Mutating a minibinder against a DNA repair methyltransferase

The target is methylated-DNA--protein-cysteine methyltransferase from Lactobacillaceae.

Target sequence: MLQKQLTTPLGPVTVMSDGLSLMGLWFTDQKYYGSTLPKLTVISDRPIFTRVQMWLDAYFAGDQPAIDFPVRPQGTPFRQAVWQQLREIPYGTVLTYGQLATQLSEQLGHFVGGQAIGGAVGHNPISLVIPCHRVVASDGALTGYAGGLDRKRALLQLEGSLAAGYEQVPLD

Starting binder, 84 residues: MSDRERRLRRLLRDIGGFLRGLADELESGDYDDEDLADWYIDFEEVWSGFDREERRAYERWLKRQPEGRRWLEALRYLLDFARQ

Predicted starting complex, target first:
Amino acid sequence: MLQKQLTTPLGPVTVMSDGLSLMGLWFTDQKYYGSTLPKLTVISDRPIFTRVQMWLDAYFAGDQPAIDFPVRPQGTPFRQAVWQQLREIPYGTVLTYGQLATQLSEQLGHFVGGQAIGGAVGHNPISLVIPCHRVVASDGALTGYAGGLDRKRALLQLEGSLAAGYEQVPLD
Amino acid sequence: MSDRERRLRRLLRDIGGFLRGLADELESGDYDDEDLADWYIDFEEVWSGFDREERRAYERWLKRQPEGRRWLEALRYLLDFARQ
Repeated sequence: MLQKQLTTPLGPVTVMSDGLSLMGLWFTDQKYYGSTLPKLTVISDRPIFTRVQMWLDAYFAGDQPAIDFPVRPQGTPFRQAVWQQLREIPYGTVLTYGQLATQLSEQLGHFVGGQAIGGAVGHNPISLVIPCHRVVASDGALTGYAGGLDRKRALLQLEGSLAAGYEQVPLD
Repeated sequence: MSDRERRLRRLLRDIGGFLRGLADELESGDYDDEDLADWYIDFEEVWSGFDREERRAYERWLKRQPEGRRWLEALRYLLDFARQ
């Protein structure tokens, strides 16, 4: 497993890859940092990390870049199903935890509750690229984000989806 | 099949799917007490819809299933957590 530290306007991130696929992206001070990072990793510079840095630069410039590299988060089947639905949320839009629970219950053919979904959303190992910041409470409250609520507010502001009444946060 | 029978089968399937997901989470080792509390809140929403006889019948049915023991262990683990 390979890793590299990359830069963003919201702070440094650690990126993990097997050399082909993006498998982790964590703000260095976030909750659940490195949850899927093996004890033995090699700090390396590979084409996948250059692609991810270019994507980050374009994203923070507001360009809505396509994800043109394979994305392979590690997790339980339930978490994988949640993260796949997160990837379907368009830039500049949000879903509620309840809306996500309804979609997943239909997809999986059994009950899925909003609390367990919230847990899976928080365990997202690939911040930004899997857009867990696009999930909010039914009243628009941000409620939680593994990278911190200041970052979540900044990301929603960047995407033009921040609910009225929230203070604007400058991006560096 | 009556609407009542269809509803009951859906409820029992929903608990089975839920317990399979919970068992996977527990076996991963990548969870904390906050995760367990979230699972319990959602579980209670569905489980409270069954009476005692229905719960016992479901547990007996699980014991006969190929992976039913695994799901029962997950259920018992969650209920024990909730008593703490």

Every structure and every verdict on binding here comes from a computed prediction, not a measurement.

The first mutant changes the binder's G to T at position 17 and D to L at position 35. G17, in helix 1, grazes target H110, while D35, in helix 2, rests against target H123 and hydrogen-bonds to it. Against the starting design, the mutant is predicted to bind far more weakly. It has no reliable docked pose. Leucine cannot make the aspartate's hydrogen bond, and threonine adds bulk, so either could be responsible.

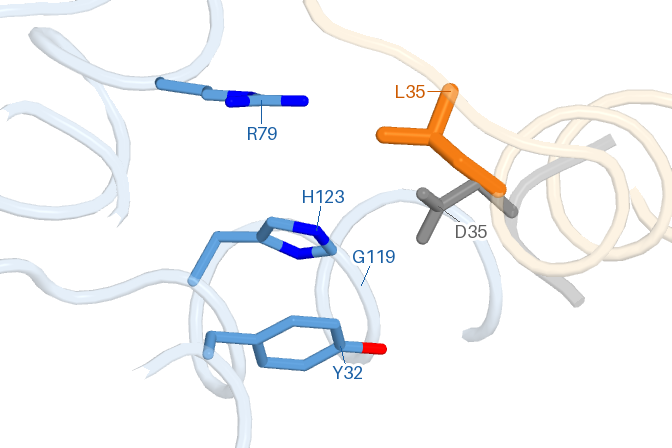
D to L at binder position 35, with the old side chain gray, the new one orange, and target Y32, R79, G119 and H123 blue. Dashes in these pictures mark polar contacts in a single prediction; only those that persist from model to model count as bonds in the text.

Again from the start, the next mutant pairs G to S at position 17, beside target H110, with D to L at position 42. Binder D42, in helix 2, lies against target F111, G113 and Q115 and hydrogen-bonds to the backbone of Q115 and A116. This mutant is expected to hold the target far less tightly, and its placement is uncertain. Losing those backbone bonds is a plausible cause, though the serine may contribute.

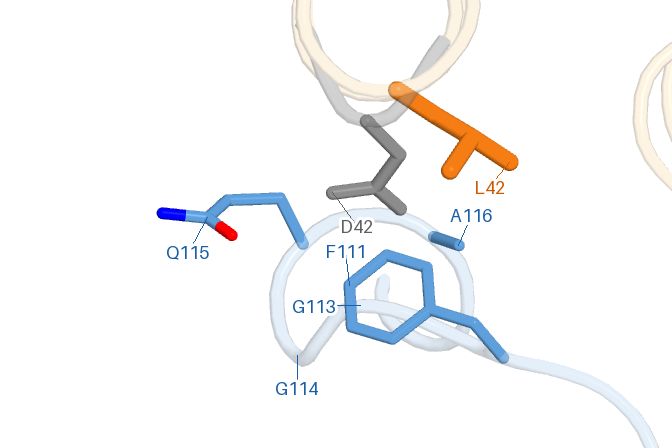
D to L at binder position 42, with target F111, G113, Q115 and A116.

Another combines E to Q at position 25 with D to P at position 42, the backbone-bonding aspartate. Binder E25, in helix 1, hydrogen-bonds to target T76 and forms a salt bridge with target R79. The prediction is a large setback, with no convincing complex. Glutamine lacks the charge for a salt bridge and proline tends to break helices, so both are suspects.

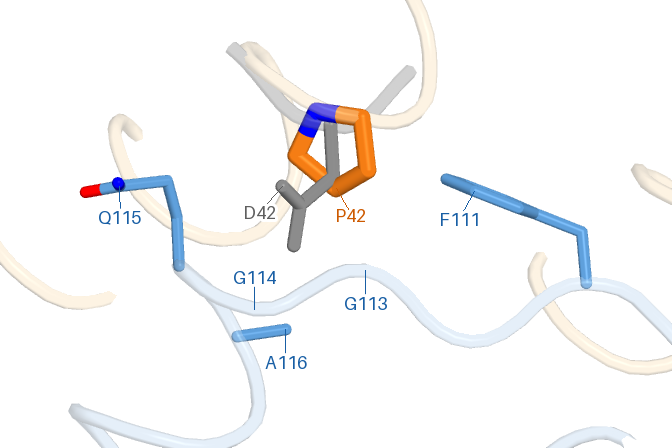
D to P at binder position 42, overlaid on the starting pose, with target F111, G113, Q115 and A116.

Next comes D to H at both positions 14 and 42. Binder D14, in helix 1, touches target F111 and hydrogen-bonds to its backbone, while D42 holds the target backbone at Q115 and A116. Compared with the start, modelled binding is far weaker, and no dependable pose emerges. Bulky histidines may be poor substitutes at either site, but their effects cannot be separated.

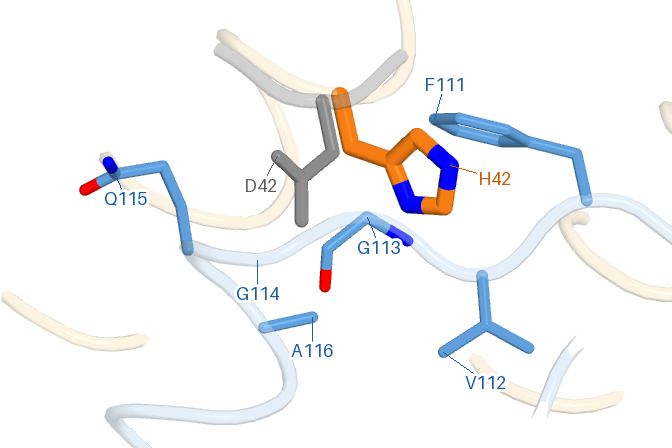
D to H at binder position 42, overlaid on the starting pose, with target F111 through A116.

G to N at position 17 changes only the glycine that brushes target H110. This mutant is predicted to bind far less tightly than the start, and it cannot be placed with confidence. Together with the threonine and serine mutants, this suggests that the position has little room for a side chain.

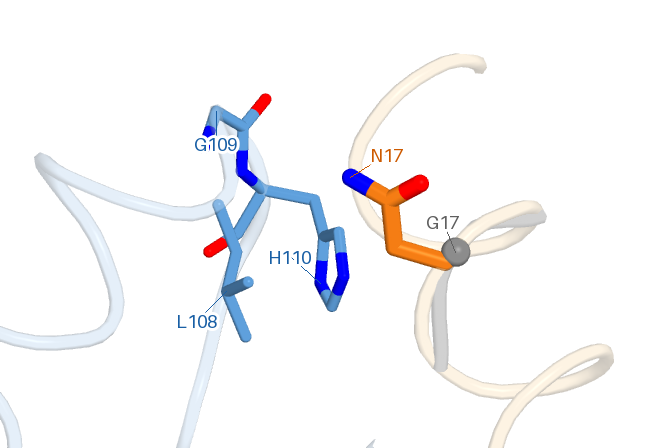
G to N at binder position 17, overlaid on the starting pose, with target L108, G109 and H110.

E to S at position 25 replaces just the glutamate that engages target T76 and R79. The computed result is a large step backward, with no trustworthy pose. Serine is short and neutral, so it probably cannot reach the threonine or balance the arginine's charge.

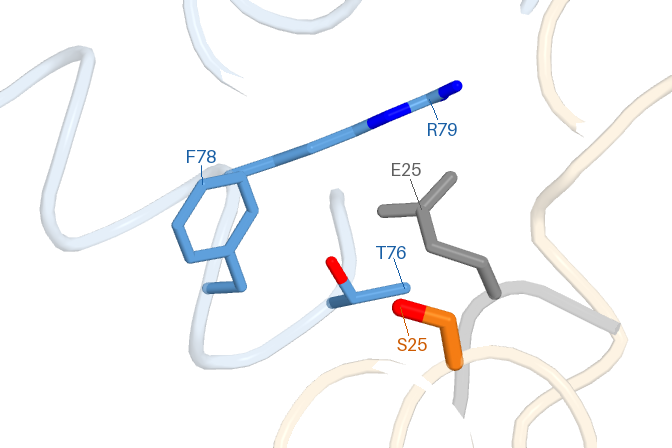
E to S at binder position 25, with target T76, F78 and R79.

E to R at position 25 gives that same partner of target T76 and R79 a long, positive side chain. Relative to the start, predicted binding is far weaker, and the docking is again uncertain. Glutamine, serine and arginine all remove the negative charge, which points to the salt bridge as the feature that matters.

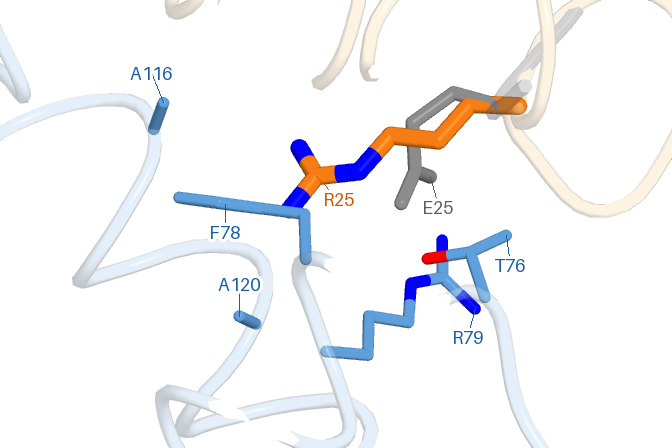
E to R at binder position 25, overlaid on the starting pose, with target T76, F78 and R79.

R to Y at position 20 alters a helix 1 residue that only skims target H110. The mutant is expected to bind far less tightly, so the start remains the best design so far. No reliable pose results, and the arginine's faint contact does not explain so large a loss.

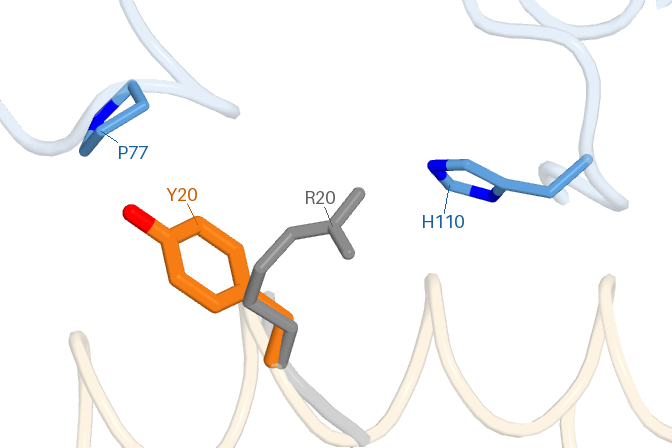
R to Y at binder position 20, overlaid on the starting pose, with target P77 and H110.

E to Q at position 45 neutralizes a helix 2 glutamate that lightly touches target F111. The prediction is an improvement, and this mutant becomes the best design so far. The glutamine makes no lasting contact with the target, so the contacts leave the gain unexplained.

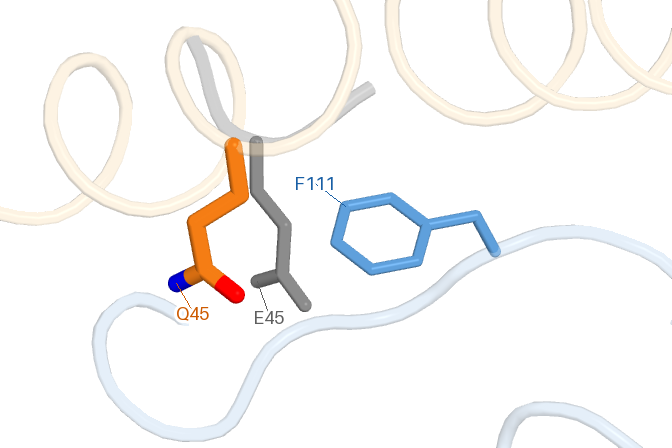
E to Q at binder position 45, with target F111.

On that background, D to G at position 38 removes a helix 2 side chain that leans on target Q115. Against the best design so far, modelled binding is tighter, and the mutation is carried forward. The glycine just grazes target Q115 and A116. Shedding a negative charge may help, since the aspartate sat at the interface without a salt bridge, on an already acidic stretch of the binder.

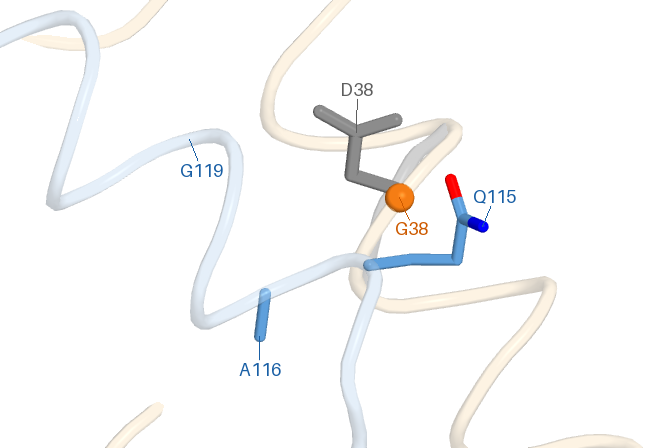
D to G at binder position 38, with target Q115, A116 and G119.

The next mutant has G to Q at position 38 and Q to N at position 45. Binder G38 brushes target Q115 and A116, and binder Q45 at most grazes target F111. It is predicted to bind about as tightly as the best design so far, and neither mutation is kept. Binder Q38 rests on target Q115, while N45 finds no steady partner. Elsewhere, binder R13 gains a hydrogen bond to the backbone of target G109, and binder F18 and D42 lose their packing with target F111. These shifts may cancel, though the result also fits charge mattering more than size at position 38.

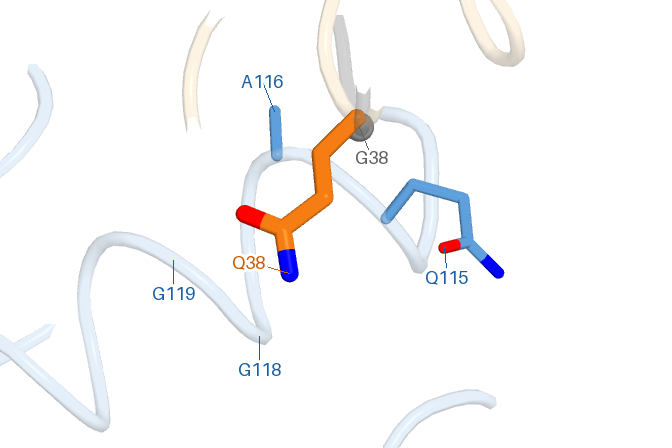
G to Q at binder position 38, with target Q115, A116, G118 and G119.

G to M at position 21 adds a side chain at a helix 1 site with no consistent target contact. The computed result is an improvement, and the methionine is kept. It settles against target F78. Binder Q45 now packs with target F111, while binder F18 loses that contact and binder W39 loses target F78. The flexible, nonpolar methionine probably fills space beside the aromatic ring that glycine left empty.

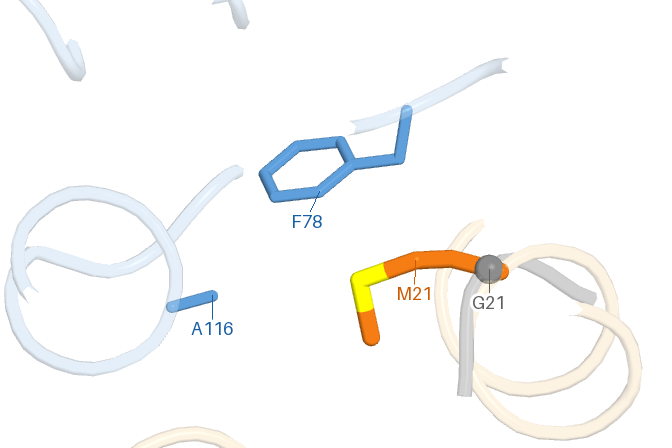
G to M at binder position 21, with target F78 and A116.

D to F at position 14 replaces the aspartate that touches target F111 and bonds to its backbone. Compared with the best design so far, predicted binding is weaker, so D14 stays. The phenylalanine makes a backbone-to-backbone hydrogen bond with target F111 but does not pack against it, and binder Q45 loses its packing there too. A small polar side chain seems to suit this stretch of target loop better than a ring.

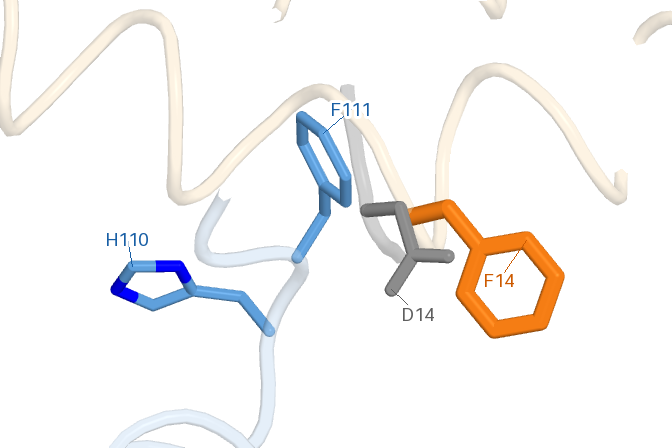
D to F at binder position 14, with target H110 and F111.

R to E at position 20 comes together with Q to E at position 45. Binder R20 skims target H110, and Q45 lies against target F111. The mutant is expected to bind about as tightly as the best design so far, which stays unchanged. E20 has no steady target contact, while E45 keeps the packing on target F111. Arginine is apparently not essential at position 20, so the earlier loss may be specific to tyrosine.

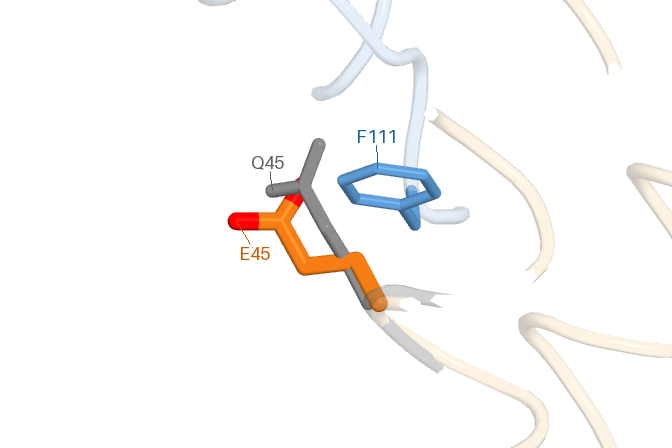
Q to E at binder position 45, with target F111.

Q to E at position 45 is then paired with G to R at position 49, one turn along helix 2. Binder Q45 touches target F111, while G49 has no regular partner on the target. The prediction is an improvement, and both mutations are carried forward. E45 and R49 both pack against target F111. The long arginine may cover more of the ring, perhaps steadied by the nearby glutamate, but neither mutation is tested alone on this background.

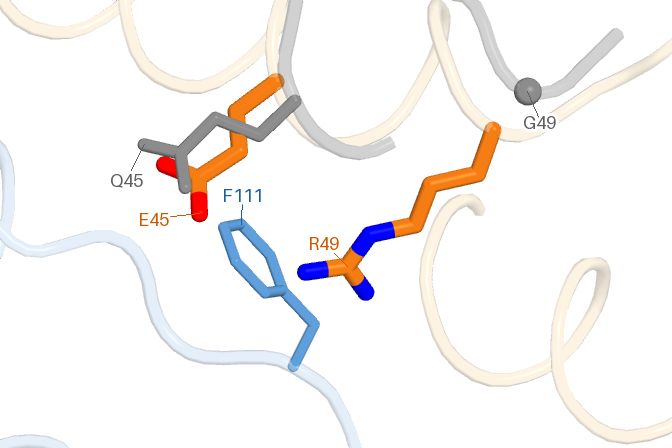
Q to E at binder position 45 and G to R at position 49, with target F111.

D to E at position 42 lengthens the acidic side chain by one carbon. In the best design so far, D42 sits against target G113 and Q115 and hydrogen-bonds to the backbone of G114, Q115 and A116. Against that design, modelled binding is weaker, and the aspartate stays. The glutamate touches target G113, Q115 and A116 and bonds to their backbone. Backbone NH groups at the start of a helix welcome a negative charge, and the shorter aspartate probably places it better.

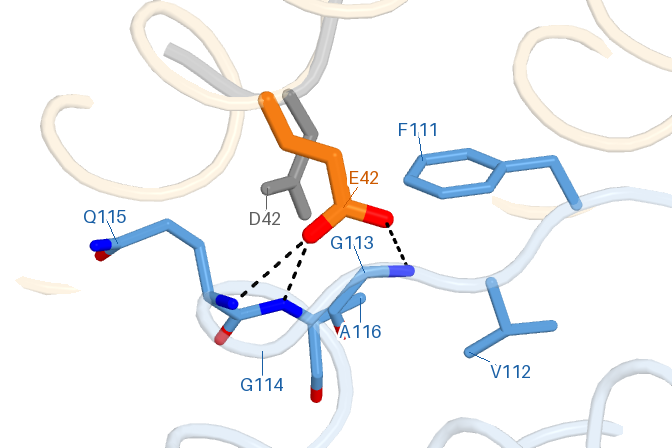
D to E at binder position 42, with target F111 through A116.

The best design overall carries G to M at position 21, D to G at position 38 and G to R at position 49, with position 45 back at its original glutamate. It is predicted to bind far better than the start, with a confidently modelled interface.

Final sequence: MSDRERRLRRLLRDIGGFLRMLADELESGDYDDEDLAGWYIDFEEVWSRFDREERRAYERWLKRQPEGRRWLEALRYLLDFARQ

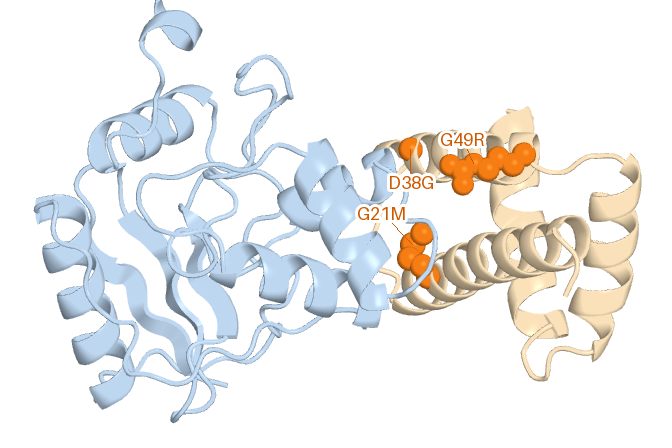
The final complex, with the target pale blue, the binder pale orange, and side chains that differ from the start as orange spheres.

For this target, the predictions favor precisely placed acids on the binder: aspartate at 42 for the target backbone from G114 to A116, glutamate at 25 for target T76 and R79, and aspartate at 14 for the backbone of target F111. Binder D30, D32, E34 and D35 add polar contacts with target R79, Y32, K31 and H123 respectively, though none is tested alone.

Around those acids, the predictions favor nonpolar methionine at 21 against target F78, glutamate at 45 together with arginine at 49 against target F111, and an uncharged residue such as glycine at 38. They argue against adding a side chain at 17, putting tyrosine at 20 or a ring at 14, removing the negative charge at 25, and replacing the aspartate at 42, even with glutamate.